# Mutating a minibinder against a DUF465 protein

The target was a DUF465 domain-containing protein from Alphaproteobacteria, and the sequence used may represent just one domain of it.

Target sequence: MDQQEILKAQLDKLAKEHRELDSLIGQMMRANVVDQVAIKRLKKRKLILKDQVEKIKSILLPDIIA

Starting 93-residue minibinder: HLSKKEIIKGIDKLRDALKVAVKKDKKKFVKEINVIVDEADDVFGPDYNLAAMRFIVAANKGLNKSASKKERKASVKSYISILKAVKAEVLAQ

This is the structural model for those sequences.
């Protein structure tokens, strides 16, 4: 399997995880008791996912890097 | 970024820390669970995002209640169950 196919598969995996994370944050925001500490921790996790996505994109599309 | 071996060791360490924390009074339990949740985030890293999210939800749910010792024990069993599932997934890879 070549490097680009591996990276594209990782990007697809991360996109799915990001959608699940958004759903989970939404569920918690709708709860009767909103847990601000949990939401802060989930938002930190969301930033980790965003970082990973951007790193993979920069490898796949090097002409985007200034 | 942790290797498979390092992730498994981290999971085992978290499980053991949970067993210690459950024996302590409510105030100390809350402090230790917060540390455990943050450490678990580092152990899961970028590879186990769904498990990390589920663990955060489960652990913080227990912290939002004025929980009896019985309830804290039940919560810790839930956290350990999540760790067991992740460990099984890592070992199967």
């Amino acid at each position: 399997m070549d490097q680009q196919e591996i990276l594209k598969a990782q990007l697809d995996k991360l996109a799915k995880e990001h959608r699940e994370l958004d759903s989970l944050i939404g569920q918690m925001m709708r709860a009767n008791v909103v847990d601000q500490v949990a939401i802060k921790r989930l938002k930190k996790r969301k930033l980790i996912l965003k970082d990973q996505v951007e790193k993979i994109k920069s490898i796949l599309l090097p002409d985007i890097i200034a | 970024h942790l290797s498979k071996k390092e992730i498994i060791k981290g999971i085992d360490k978290l499980r053991d820390a949970l067993k210690v924390a459950v024996k302590k009074d409510k105030k100390k339990f809350v402090k230790e669970i917060n540390v455990i949740v943050d450490e678990a985030d580092d152990v899961f890293g970028p590879d186990y995002n769904l498990a990390a999210m589920r663990f955060i939800v489960a652990a913080n749910k227990g912290l939002n209640k004025s929980a009896s010792k019985k309830e804290r024990k039940a919560s810790v069993k839930s956290y350990i169950s999540i760790l067991k599932a992740v460990k099984a997934e890592v070992l199967a890879q």

The target site was mostly helical. It combined nonpolar residues (Leu21, Leu24, Met28, Ala38, Leu42, Leu49) with acidic Glu17, Glu20 and Asp35, basic Arg41 and Arg45, and polar Gln52. The binder faced it with helix 2, helix 3 and the loop between them.

All structures and binding effects described here were computed, not measured. Each mutant was made from the current lead, meaning the best design up to that point, and compared with it.

## 1. D41E, A52D, R54E

In the starting binder, Asp41 on helix 2 formed salt bridges with target Lys44 and Arg45. On helix 3, Ala52 rested against target Arg45, and Arg54 grazed target Glu20. Together, the mutations were predicted to make a much poorer binder.

No reliable complex emerged, so the new contacts were unknown. Crowding a carboxylate into alanine's place may have been costly, but the three effects could not be separated.

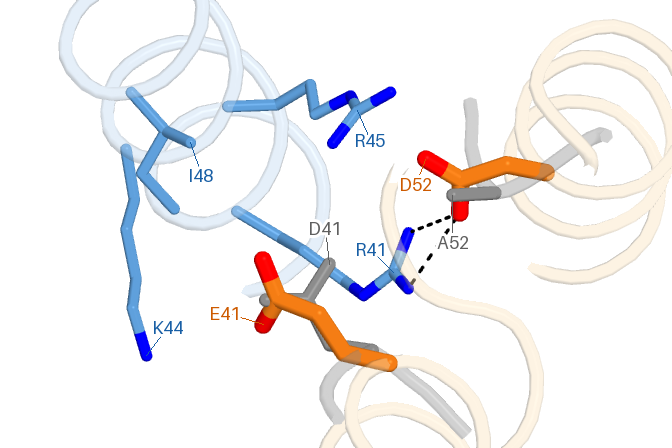
D41E and A52D near target Arg41, Lys44 and Arg45, with old side chains in gray, new ones in orange and target residues in blue. Each close-up shows one of several predicted models, with close polar atoms joined by dashes; the discussion ignores those that don't recur across predictions.

## 2. D47Q, N49Q, M53A

Binder loop residue Asp47 brushed target Lys13. On helix 3, Asn49 hydrogen-bonded to target Glu17 and Arg45, while Met53 lay against target Leu21, Leu24 and Leu42. Applied to the current lead, this set disfavored predicted binding.

The mutant could not be placed with confidence. A longer amide at position 49 might have misaligned its hydrogen bonds, although that mutation was not isolated.

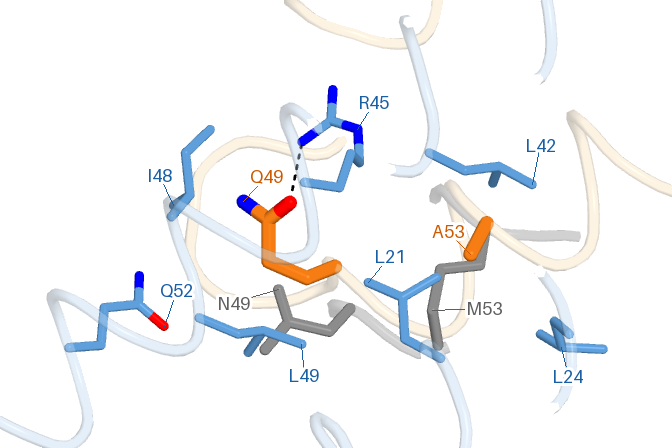
N49Q and M53A beside target Leu21, Leu24, Leu42 and Arg45.

## 3. D38N, N60M, K61R

Asp38 on binder helix 2 formed a salt bridge with target Arg41. On helix 3, Asn60 touched target Asp35 and Ala38, and Lys61 had no lasting partner. Computed affinity showed a large decline from the current lead.

The binding mode was left uncertain. Losing the charge opposite target Arg41 was one possible contributor.

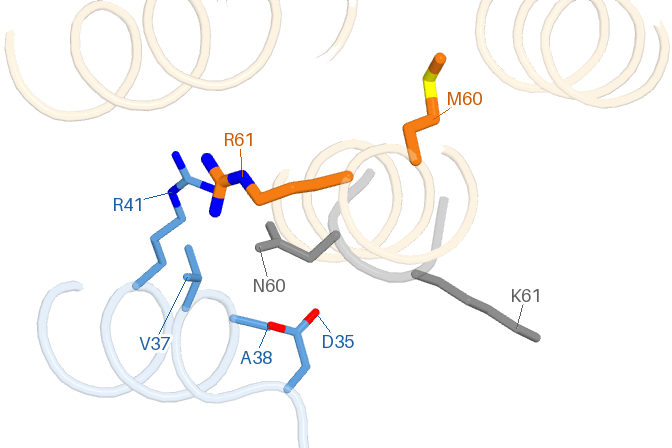
N60M and K61R, overlaid on the current lead's pose, near target Asp35, Ala38 and Arg41.

## 4. D38G, D47Y, N49D

Binder Asp38 paired with target Arg41, Asp47 skimmed target Lys13, and Asn49 bonded to target Glu17 and Arg45. With all three replaced, the modelled grip on the target loosened sharply.

There was no dependable structure to inspect. Glycine removed a charge and could have weakened helix 2, while aspartate at position 49 could have repelled target Glu17.

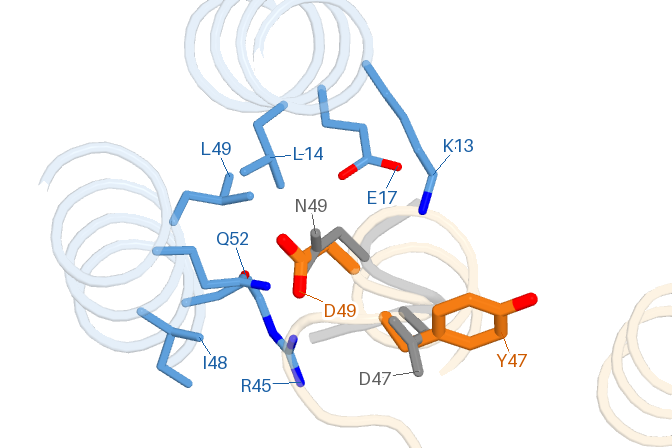
N49D and D47Y, superimposed on the current lead's pose, near target Lys13, Glu17 and Arg45.

## 5. D38N, D41H, I56A

Binder Asp38 and Asp41 supplied the salt bridges from helix 2, and Ile56 on helix 3 nestled against target Ala38, Arg41 and Leu42. Predicted affinity after these mutations stood far below that of the current lead.

No trustworthy arrangement was found. The mutant gave up both charge and nonpolar bulk, and either loss may have mattered.

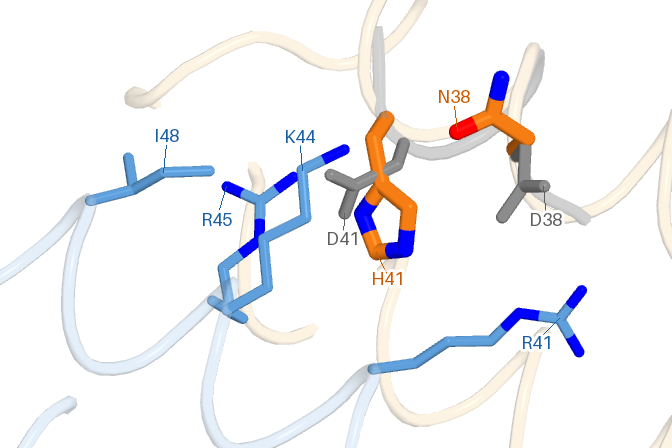
D41H and D38N, laid onto the current lead's pose, with target Arg41, Lys44 and Arg45.

## 6. D41Q, M53A, R54Y

Binder Asp41 bridged target Lys44 and Arg45, Met53 covered target Leu21, Leu24 and Leu42, and Arg54 only just reached target Glu20. The combination was predicted to give a much better binder, and it became the current lead.

Gln41 hydrogen-bonded to target Arg45 without the salt bridges, and Ala53 made only faint contact with the leucines. Tyr54 hydrogen-bonded to target Glu20 and lay against both Glu20 and Leu24. A ring carrying a hydroxyl plausibly suited this border between nonpolar and acidic surface, but the gain belonged to the three mutations together.

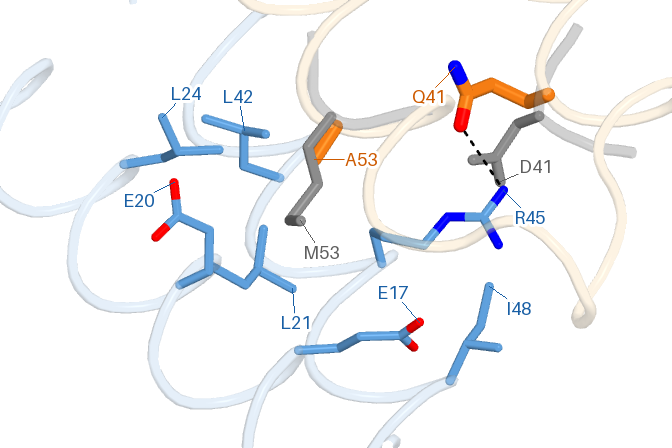
M53A and D41Q with target Leu21, Leu24, Leu42 and Arg45.

## 7. A52G

Ala52 on binder helix 3 sat against target Arg45. Applied to the current lead, the mutation strongly disfavored computed binding.

Gly52 hardly reached the arginine, and binder Asn49 also lost its packing against it. The alanine methyl group probably both supported target Arg45 and steadied the helix, which glycine tends to make more flexible.

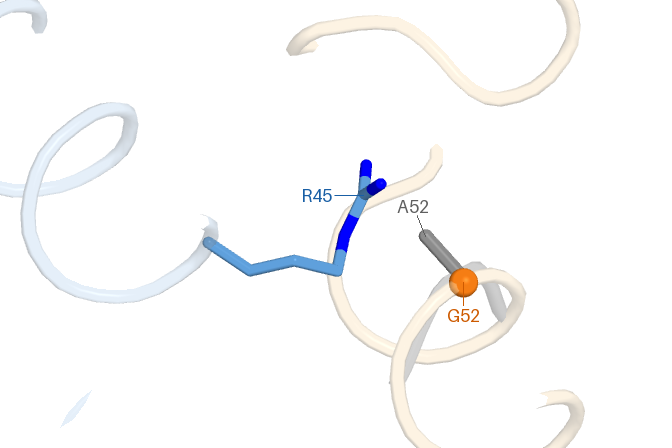
A52G next to target Arg45.

## 8. N60S

Asn60 on binder helix 3 contacted target Met28, Asp35 and Ala38. Predicted affinity improved over the current lead, and the mutation was carried forward.

Ser60 exchanged those contacts for a hydrogen bond to Asp35, in a target loop. The short side chain seemed to put its hydroxyl at a good distance from the carboxylate, suggesting that a well-placed bond could outweigh broader contact.

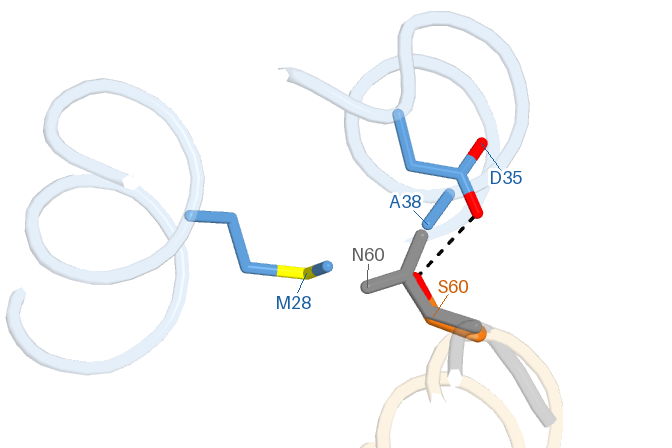
N60S among target Met28, Asp35 and Ala38.

## 9. L50Y

Leu50, early in binder helix 3, leaned on target Glu17 and Glu20. The mutant's predicted grip loosened greatly.

Tyr50 retained contact only with target Glu20, and binder Tyr54 lost its hydrogen bond to that residue. The larger ring may have disturbed its neighbor one helical turn away.

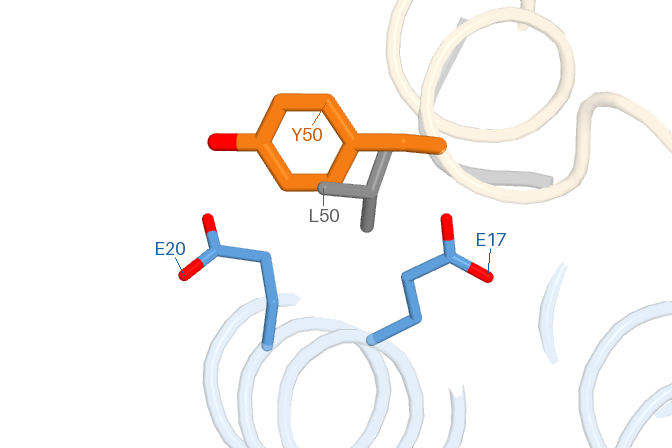
L50Y facing target Glu17 and Glu20.

## 10. V37N

Val37 on binder helix 2 lay against target Arg41. Modelled affinity after the mutation stood below that of the current lead.

Asn37 still touched the same arginine, so the contacts did not explain the decline.

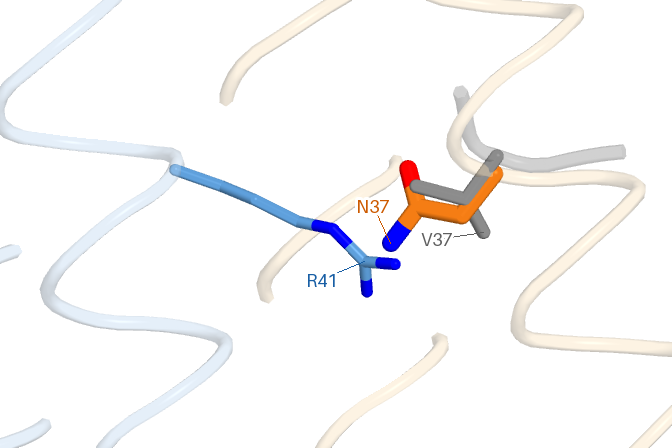
V37N alongside target Arg41.

## 11. Q41W, P46A, N64P

Binder Gln41 held target Arg45 through side-chain and backbone hydrogen bonds. In the binder's loops, Pro46 touched target Gln52 and made a backbone hydrogen bond to it, while Asn64 had no regular contact. The mutations were predicted to leave a far poorer binder.

The complex could not be modelled reliably. Tryptophan may have crowded target Arg45, and removing one proline while adding another may have reshaped the loops.

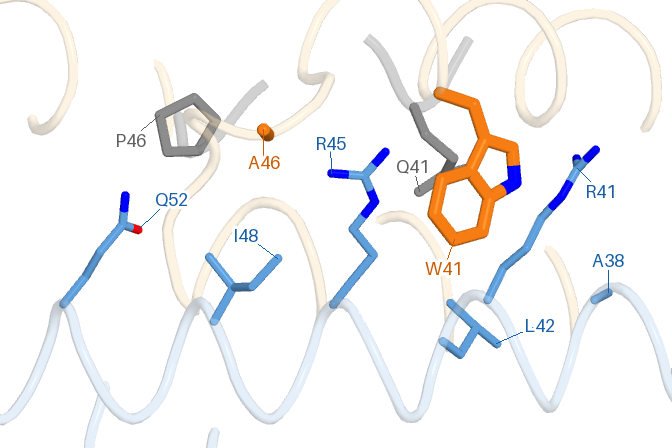
Q41W and P46A near target Arg45, Ile48 and Gln52.

## 12. I56E

Binder Ile56 fitted against target Ala38, Arg41 and Leu42. In the prediction, the mutation heavily disfavored binding.

Glu56 gained a salt bridge to target Arg41 and still touched Leu42, but left Ala38. Binder Val57 picked up target Met28, while binder Asn34 and Val37 lost their hold on Arg41. The new ion pair apparently did not repay putting a charge on a partly nonpolar patch and disrupting the arginine's other partners.

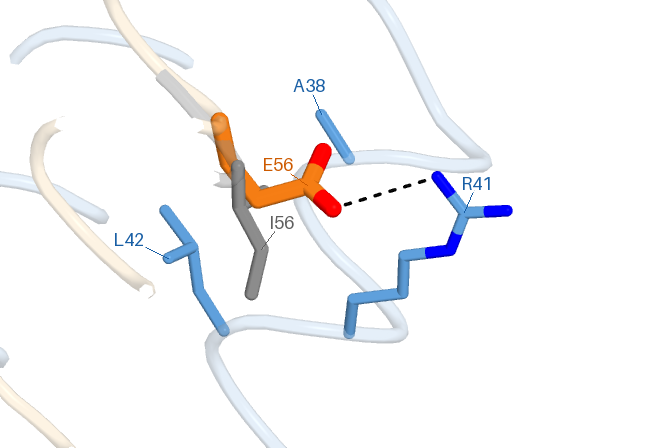
I56E with target Ala38, Arg41 and Leu42.

## 13. N49L

Binder Asn49 hydrogen-bonded to target Glu17, Arg45 and Gln52 and also contacted target Leu49. Computed affinity showed a steep decline from the current lead.

No convincing bound structure resulted. Leucine is close to asparagine in size but its side chain cannot form hydrogen bonds, so this single mutation pointed to the amide's polar links as the important feature.

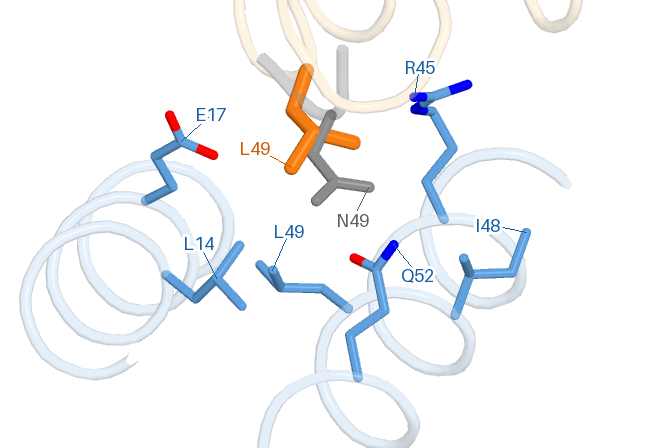
N49L surrounded by target Glu17, Arg45, Leu49 and Gln52.

## 14. A52I, V57M, S60A

Along binder helix 3, Ala52 met target Arg45, Val57 met target Leu24, and Ser60 bonded to target Asp35. The mutant's modelled grip became much looser.

Its position on the target was uncertain. The larger side chains might have pushed the helices apart, and Ala60 lacked the bonding hydroxyl, but no single cause was established.

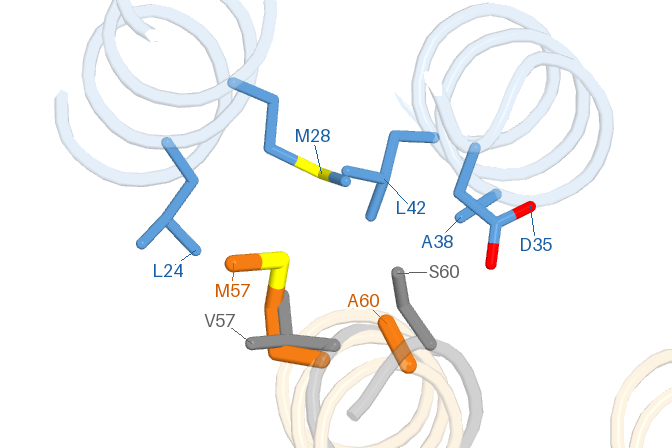
V57M and S60A opposite target Leu24, Met28 and Asp35.

## 15. N34Y

Asn34 on binder helix 2 engaged target Arg41 through side-chain and backbone hydrogen bonds. Expected affinity after the mutation stood below that of the current lead.

Tyr34 instead rested against the target's Val37 and Arg41. Ring packing seemed an inadequate substitute for the lost hydrogen bonds.

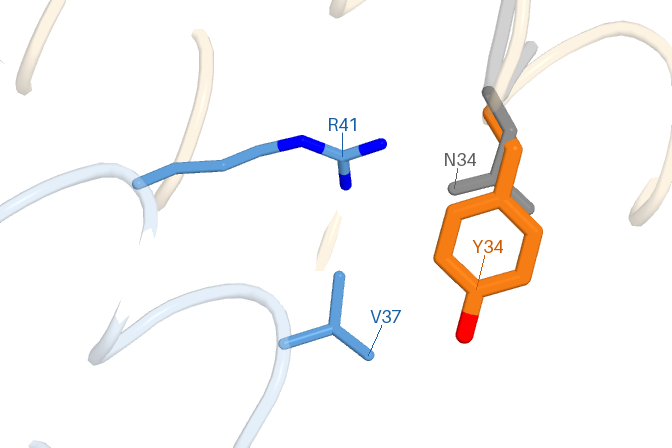
N34Y beside target Val37 and Arg41.

## 16. K13E, V37N, Y79M

Binder Val37 touched target Arg41, whereas Lys13 on binder helix 1 and Tyr79 on helix 4 made no persistent target contact. This set was predicted to yield a better binder, and it became the current lead.

Asn37 kept the arginine contact, and Glu13 and Met79 stayed out of the interface, so the contacts offered no explanation. Because V37N alone had been unfavorable, one or both of the other mutations probably helped, perhaps through overall charge or the binder's own fold.

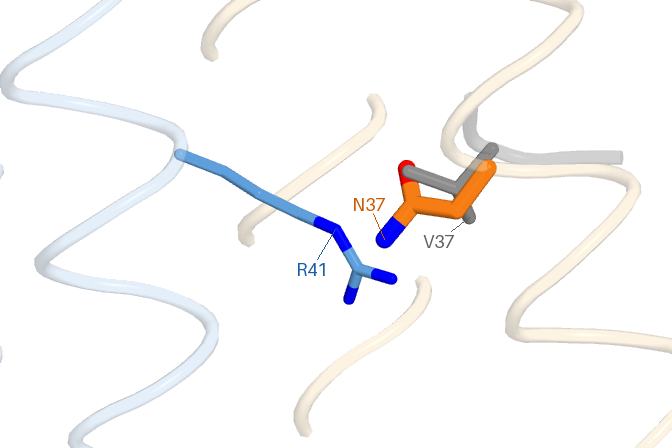
The V37N mutation with target Arg41.

## 17. I56Y

Binder Ile56 still sat against target Ala38, Arg41 and Leu42. Applied to the current lead, the mutation disfavored predicted binding.

Tyr56 kept target Arg41 and Leu42 but lost Ala38. Binder Ala53 and Ser60 gained packing against target Leu42 and Asp35, respectively, yet hydrogen bonds disappeared from binder Asn34 to target Arg41 and from binder Asn49 to target Glu17. As with glutamate, the replacement probably fitted less well than isoleucine and unsettled other contacts.

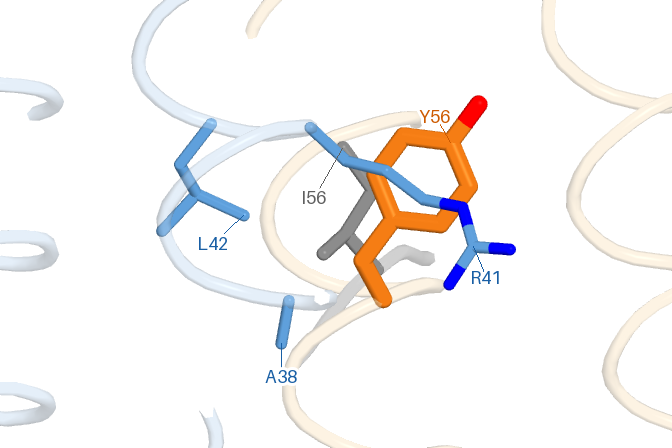
I56Y against target Ala38, Arg41 and Leu42.

## 18. N34D, F44Y, P46G

On binder helix 2, Asn34 hydrogen-bonded to target Arg41 and Phe44 grazed target Arg45. Loop residue Pro46 made a backbone hydrogen bond to target Gln52. Predicted affinity showed a large drop from the current lead.

Asp34 formed a salt bridge with target Arg41, Tyr44 had no stable contact, and Gly46 preserved the backbone bond. Binder Gln41 lost its backbone bond to target Arg45, and Tyr54 its packing against target Glu20. A more flexible loop could have contributed, though the mutations were not tested separately.

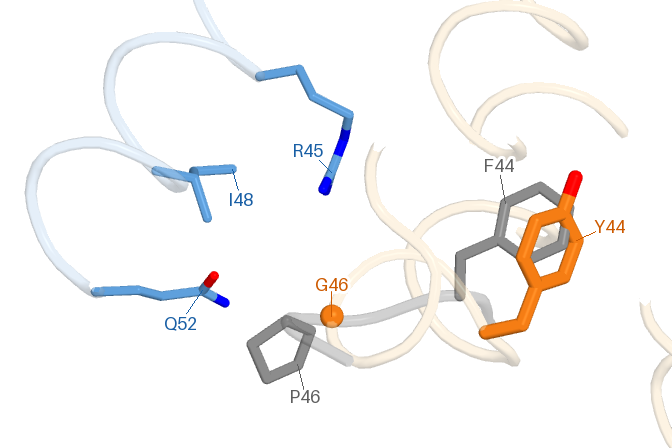
P46G and F44Y near target Arg45, Ile48 and Gln52.

## The final design

Mutant 16 was the best overall and was predicted to bind far better than the starting design. It carried K13E, V37N, D41Q, M53A, R54Y, N60S and Y79M.

Final sequence: HLSKKEIIKGIDELRDALKVAVKKDKKKFVKEINVINDEAQDVFGPDYNLAAAYFIVAASKGLNKSASKKERKASVKSMISILKAVKAEVLAQ

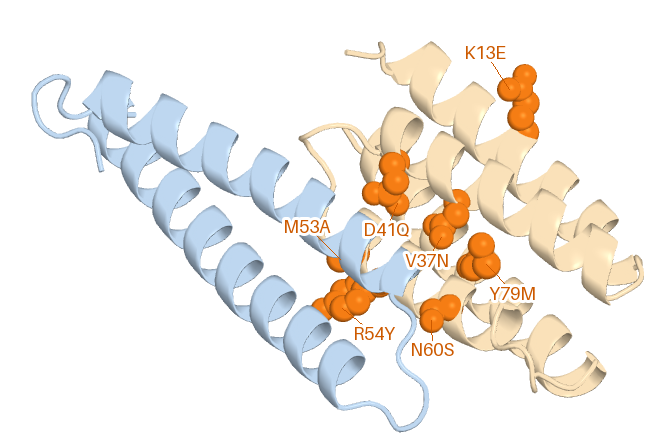
The whole final complex, with the target in pale blue, the binder in pale orange and side chains that differ from the start as orange spheres.

## What this target wanted from a binder

The predictions favored close, largely polar contacts around the target's Arg41 and Arg45. Binder Asn34 and Asp38 bonded to the first, and Gln41 and Asn49 to the second, with Asn49 also linking target Glu17 and Gln52. A neutral amide at binder position 41 was compatible with strong predicted binding, and every mutant that replaced Asp38 or Asn49 fared worse.

Along binder helix 3, the predictions favored closely fitted nonpolar side chains: leucine at 50, alanine at 52 and isoleucine at 56, with Val57 covering target Leu24 and Met28. Hydroxyls suited the target's acids, with Ser60 facing Asp35 and Tyr54 facing Glu20, although tyrosine was only introduced together with Gln41 and Ala53.

Changes to avoid, by these predictions, were tyrosine at binder positions 34, 50 or 56, glycine at 52, leucine at 49 and glutamate at 56. Neither mutant that gained a salt bridge to target Arg41 improved, so preserving the existing hydrogen bonds and fit appeared more valuable than adding an ion pair.